Replacements in a minibinder directed at the transcription repressor NiaR

The starting design is a helical minibinder of 73 residues, modelled with its first three helices and adjoining loops against the repressor NiaR from Bacillales.

Starting design: GSGGEEGLELLFQIAMKAMLAFMRENGLPDPEEFLSEFVDEDTTEDDMREFAEFFAEEQPEYFAEAARRRLAQ

Target: MEKLKGDERRKLILRKLKNSERSIKGAELAEICGVSRQVIVGDITLLKAHGESIMATSSGYVHLGSETPERQGVLSRKIACTHTPDQTEKELNLIVDAGASVRDVTVEHPVYGELNAAIMVNNRHDVGQFLARVHETGSPFLLEITGGPHLHTITADSEEILDRAEQALREHGFLTDEA

Here is the predicted structure of the unmutated complex.
């Protein structure tokens, strides 16, 4: 597995800490980033030296004074989805056509735990560019690791938009439903 | 050279001391967190090498000073 490097790794660490309401253990960050625990300790030290308010607790690291507030009318929701790789374009387009954006995808890897990757699409053009990069690289979608189940963080300016996106996914059978 | 266990251990110790010096100069509290998490029974030689390379790349001046002081001992 290709390891994350320097600035990119620290940005990911900071994003994870800012988005979490709970502390995150160094070993968990190491698994997420593909580096040793020792490198994570070094990264936290560098982040703190650059002014980030990170505290180590017995339960892991926490970012102080940074709830990632629902920023200025931007709301988010985590949506559990299940579909085949061939349905990815339709899924992403349903979300963006509703007026929402897709920030990321998360899957549970049987060995590495939670894997998260940015998608960052706001419209059909972005969706097309994302899929072109996947095709050009020959990279598999993360949902192939689980055989279908995955989680998206979607964002929007209102709950109405998020509801509309979720409803569209439900109507097309993309939501994970345990009933 | 003969970067066996003794050579790697030396590089790792230099990197650790460099990080502690970095923390002290930047007013960061308490190296106990650093030390308490740093080595356990699952820590491999590759983990140690990875950290030494990491810190030498990120803070080369601190690493060089720590090496100089280590050799003066």
């Amino acid at each position: 597995m290709e390891k994350l490097k320097g600035d990119e790794r620290r940005k990911l660490i900071l994003r994870k800490l800012k988005n979490s309401e709970r502390s995150i253990k160094g070993a968990e960050l190491a698994e997420i980033c593909g580096v040793s625990r020792q490198v994570i300790v070094g990264d936290i030290t560098l982040l703190k030296a650059h002014g980030e308010s990170i505290m180590a607790t017995s339960s892991g690291y926490v970012h102080l004074g940074s709830e990632t507030p629902e920023r200025q009318g931007v709301l988010s929701r985590k949506i559990a989805c299940t579909h085949t790789p061939d349905q990815t374009e339709k899924e992403l387009n349903l979300i963006v056509d509703a007026g929402a954006s897709v920030r990321d995808v998360t899957v549970e890897h049987p060995v590495y735990g939670e894997l998260n990757a940015a998608i960052m699409v706001n419209n059909r053009h972005d969706v097309g560019q994302f899929l072109a990069r996947v095709h050009e690289t020959g990279s598999p979608f993360l949902l192939e690791i689980t055989g279908g189940p995955h989680l998206h963080t979607i964002t929007a300016d209102s709950e109405e938009i998020l509801d509309r996106a979720e409803q569209a996914l439900r109507e097309h059978g993309f939501l994970t439903d345990e009933a | 050279g003969s970067g066996g266990e003794e050579g790697l251990e030396l590089l790792f110790q230099i990197a650790m001391k460099a990080m502690l010096a970095f923390m002290r100069e930047n007013g960061l509290p308490d190296p106990e967190e650093f030390l308490s998490e740093f080595v356990d029974e699952d820590t491999t030689e590759d983990d140690m090498r990875e950290f030494a390379e990491f810190f030498a790349e990120e803070q080369p001046e601190y690493f060089a000073e720590a090496a100089r002081r280590r050799l003066a001992q």

The binder sits mainly on the target helix running from R37 to A49. Binder F22, M23, N26 and L28 gather around its far end, F34 and F38 lie near its beginning, and F54 covers its middle. Binder D40, E50 and E58 form salt bridges with target R37, K3 and R10, respectively. All structures, and all judgments of whether binding rises, falls or holds, come from computation rather than measurement.

Design 1, containing L28F, is predicted to bind the target more tightly than the starting design. This loop residue touches target T45, K48 and A49 both before and after, so the larger ring may simply cover that patch more fully. The design becomes the running best.

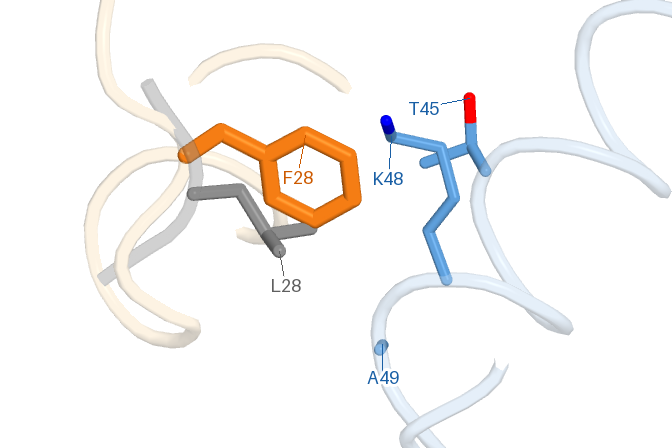
L28F beside target T45, K48 and A49, with the old side chain gray, the new one orange and target residues blue. Here and below, any dashes link polar atoms that lie close in one sampled model; the text counts only contacts that most of the models share.

Design 2 carries T43I, D47N and E58Y, and its predicted binding outlook is strongly negative. Previously, binder T43 in a loop hydrogen-bonds to target Q38, while D47 in helix 3 touches S36 and E58 pairs with R10. Isoleucine lacks the hydroxyl and tyrosine the charge for those bonds, but the variant has no reliable placement, and no single replacement can be blamed.

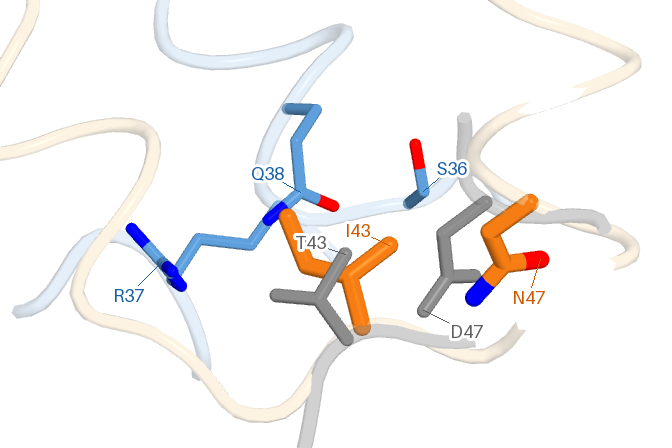
T43I and D47N overlaid on the earlier pose, near target S36, R37 and Q38.

In design 3, predicted binding after E37L is much weaker. This helix 2 residue bonds to target R37 through its backbone, which leucine could also do. The old contact therefore does not explain the result, and the model settles on no dependable new arrangement.

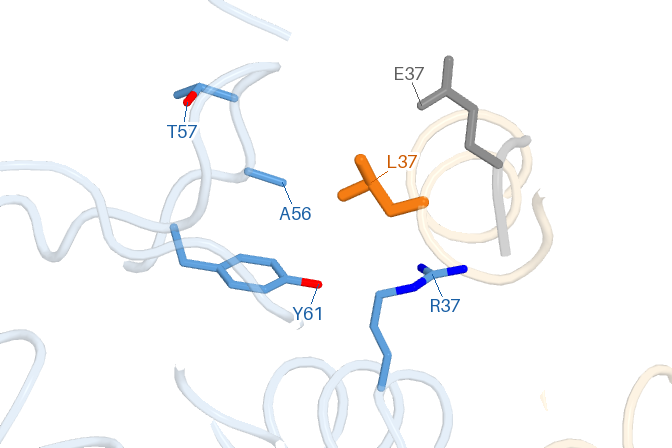
E37L overlaid on the earlier pose, near target R37, A56, T57 and Y61.

Adding S2E and F38L, in design 4, is expected to make binding far weaker. Binder S2 has no lasting target contact. F38, in helix 2, lies against target Q38 and V41 and makes backbone hydrogen bonds to R37 and Q38. Leucine offers less surface than the ring, though the variant's position is too uncertain to show what is lost.

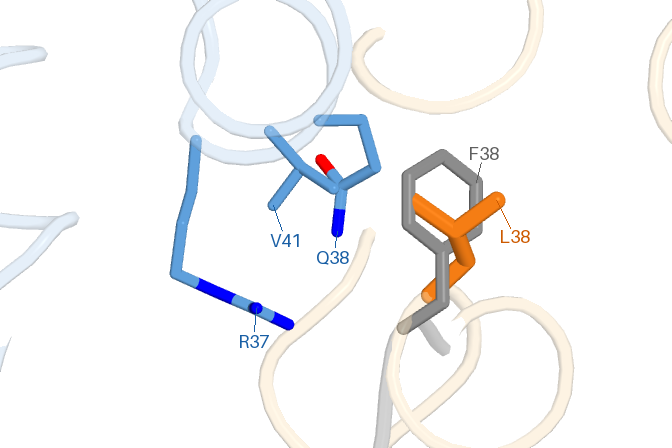
F38L overlaid on the earlier pose, near target R37, Q38 and V41.

Following L35M and F38L, in design 5, the target is predicted to be bound much worse than by the running best. Binder L35 only grazes target V41, and methionine keeps it nonpolar. No trustworthy pose emerges. Suspicion falls on F38L, which is shared with design 4.

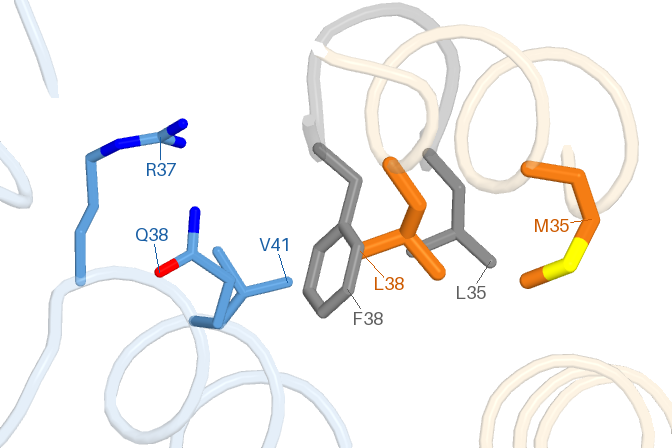
F38L and L35M overlaid on the earlier pose, near target R37, Q38 and V41.

With L35K and E50L, design 6 appears in the model to bind far less tightly, and its placement is unresolved. Binder E50, in helix 3, pairs with target K3, hydrogen-bonds to the side chain and backbone of S36, and touches V39. Leucine cannot supply those polar bonds, while lysine brings a charge to position 35 near target V41. Either could contribute.

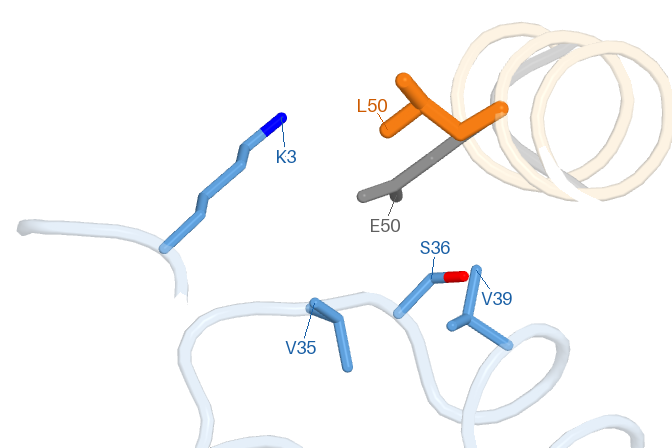
E50L overlaid on the earlier pose, near target K3, V35, S36 and V39.

Design 7, containing F38L alone, is predicted to bind much more loosely, again without a reliable pose. This replacement is thus enough to account for designs 4 and 5. With the present neighbors, the ring against target Q38 and V41 seems to help seat helix 2.

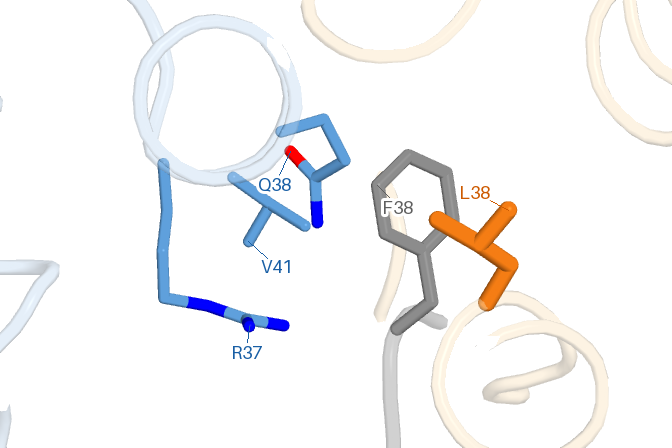
F38L overlaid on the earlier pose, beside target R37, Q38 and V41.

For design 8, with D46S, the computed outlook is sharply negative. Neither residue at this helix 3 position touches the target consistently, so the contacts offer no explanation. An effect on the binder's own fold is possible.

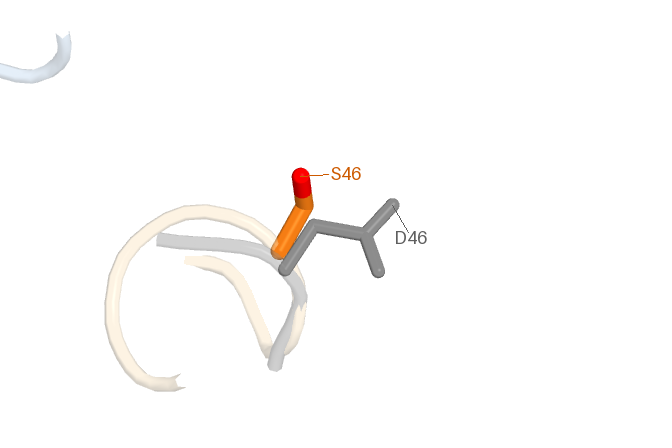
D46S, with no target residue close enough to be drawn.

In design 9, predicted binding after F28L, F54S and R70V is far weaker. Binder F54, in helix 3, spans target V39, G42, D43 and L46, whereas serine keeps only V39 and adds a hydrogen bond to R9. Binder L28 retains only target K48, and position 70 stays out of contact. The binder shifts, and its E50 loses a hydrogen bond to target S36. Removing the broad central ring is a plausible cause, although it is not tested alone.

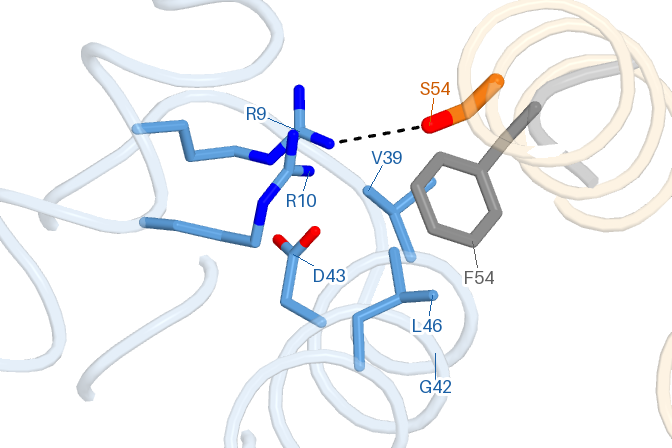
F54S near target R9, R10, V39, G42, D43 and L46.

Adding F34M, in design 10, should make binding much weaker by prediction. The helix 2 phenylalanine rests on target V41 and A56, but methionine only brushes T45, and binder F38 loses its backbone bond to target R37. The flexible chain apparently fails to hold this helix as the ring does.

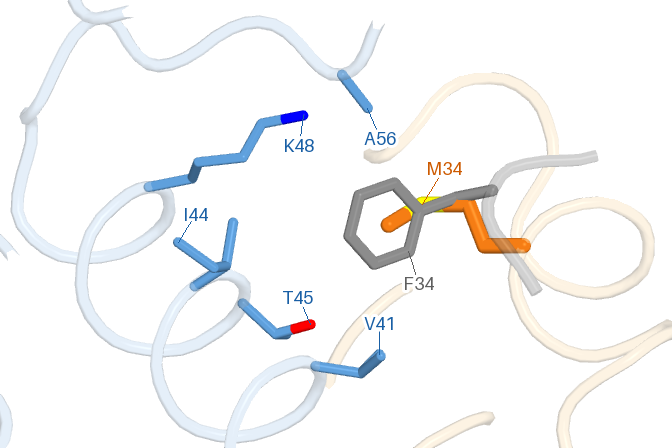
F34M near target V41, I44, T45, K48 and A56.

Following F22Q and E37A, in design 11, the target is expected to be bound far worse than by the running best. Binder A37 preserves the backbone bond to target R37. In helix 1, F22 fits against target T45, L46 and A49, which glutamine scarcely reaches. A polar amide probably suits this largely nonpolar patch poorly, though E37A may also contribute.

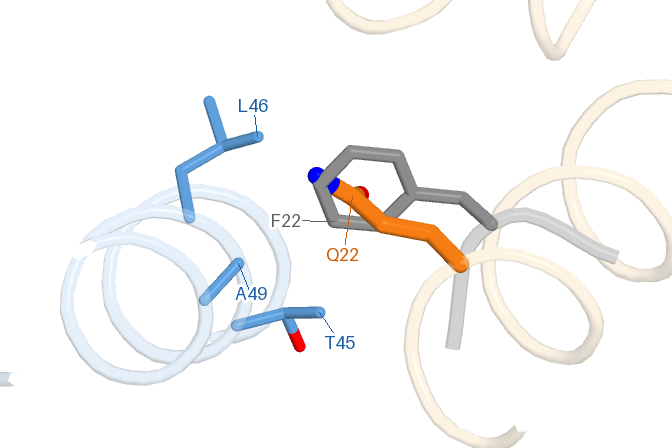
F22Q beside target T45, L46 and A49.

With F51L, design 12 appears in the model to bind much less tightly and has no settled position. Binder F51, in helix 3, leans on target Q38. A flat ring may support that side chain, or the binder's own core, better than branched leucine does.

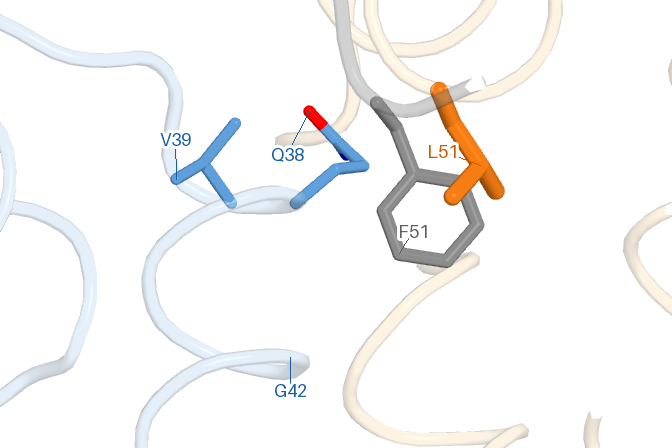
F51L overlaid on the earlier pose, near target Q38, V39 and G42.

Design 13, containing F38H, F54W and Q59V, is predicted to bind far more loosely. Histidine makes the contact with target Q38 and V41 more polar, tryptophan adds bulk over target G42, and valine shortens a loop residue that reaches target L46. With no credible pose, these possible causes cannot be separated.

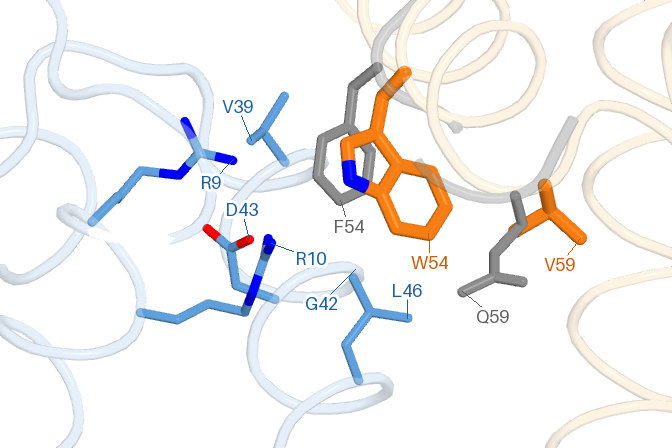
F54W and Q59V overlaid on the earlier pose, near target R9, R10, V39, G42, D43 and L46.

Design 14 combines F34Q, E37L and F38L, and its predicted outlook is positive. Binder Q34 gives up the ring's contacts with target V41 and A56. L37 keeps the backbone bond to target R37, and L38 keeps all the contacts of F38, while binder E50 loses a hydrogen bond to target S36. These contacts do not explain the gain. Since E37L and F38L each fare badly alone, the helix 2 residues seem to depend on one another. All three are carried into the new running best.

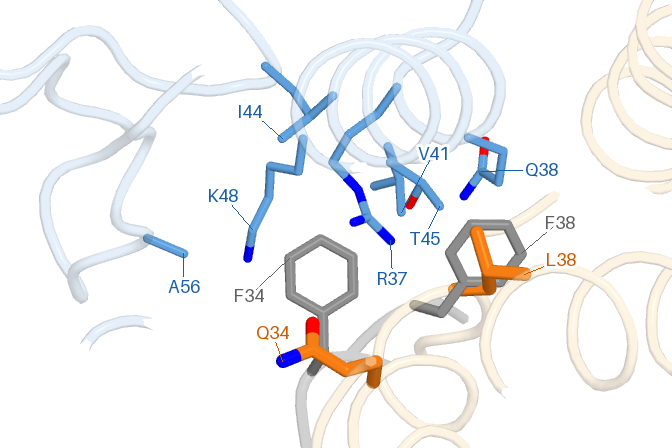
F38L and F34Q near target R37, Q38, V41, I44, T45, K48 and A56.

In design 15, predicted binding after Q13R and F28L is stronger. Binder position 13, in helix 1, makes no steady target contact before or after. The restored L28 touches target K48 and A49 but lets go of T45, which now hydrogen-bonds to binder Q34. Binder L37 gains contact with target V41 and E50 with S36, while L38 loses its backbone bond to target R37. The smaller loop residue may suit the altered helix 2, but neither replacement is isolated. Both are kept in the running best.

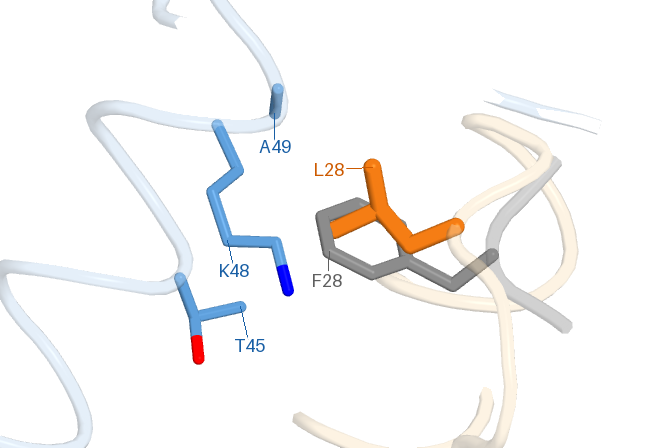
F28L beside target T45, K48 and A49.

Adding M23L, E50M and F54K, in design 16, is expected to make binding far weaker, and the variant cannot be placed reliably. Binder M23, in helix 1, previously touches target T45. Methionine at 50 cannot reproduce glutamate's hydrogen bond to the backbone of target S36, and lysine at 54 puts a charge where the ring covers target V39 and L46. Any of the three may be responsible.

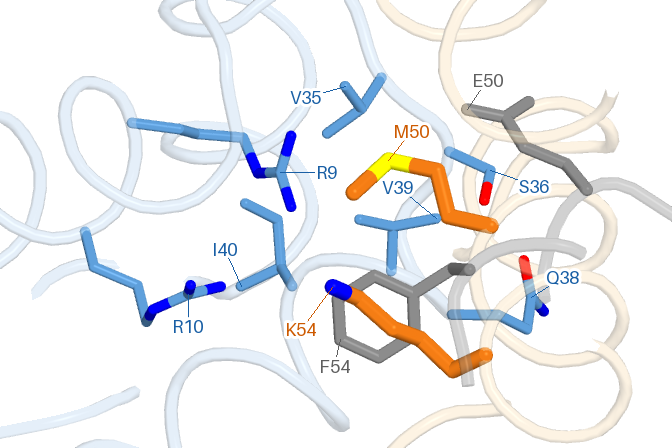
F54K and E50M overlaid on the earlier pose, near target R9, R10, V35, S36, Q38, V39 and I40.

The best overall is design 15, which differs from the start by Q13R, F34Q, E37L and F38L. It is predicted to bind far better than the starting design, with a confidently modelled interface.

Final design: GSGGEEGLELLFRIAMKAMLAFMRENGLPDPEEQLSLLVDEDTTEDDMREFAEFFAEEQPEYFAEAARRRLAQ

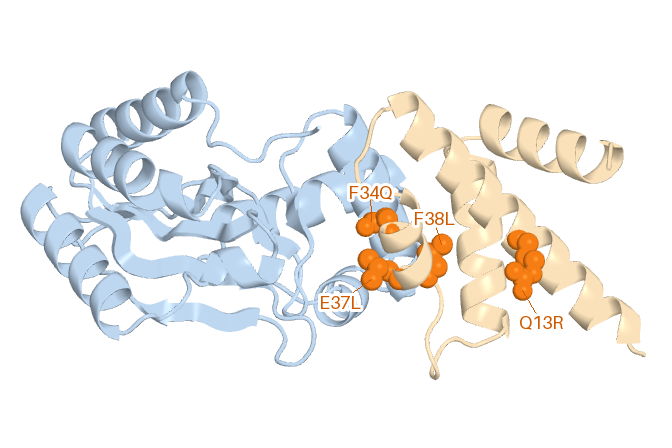
The final complex, with the target pale blue, the binder pale orange and side chains that differ from the start as orange spheres.

The predictions favor a binder that covers the target helix with nonpolar side chains and secures its edges with polar ones. Phenylalanines at binder positions 22, 51 and 54 serve target T45, L46 and A49, target Q38, and the surface around target G42, respectively, although only F51 is tested alone. Around them, the favored design keeps acidic D40 and E58 opposite target R37 and R10, and hydrogen-bonding T43 and E50 opposite target Q38 and S36.

In helix 2, the predictions favor Q34, L37 and L38 as a set, with the leucines on target V41 and the glutamine bonding to target T45. Position 28 takes a nonpolar residue: phenylalanine with the original helix 2, or leucine alongside the altered helix and R13. They disfavor introducing either helix 2 leucine alone, F34M, D46S despite its lack of contact, and the tested combinations that remove the rings at 22 or 54 or the polar groups at the edges.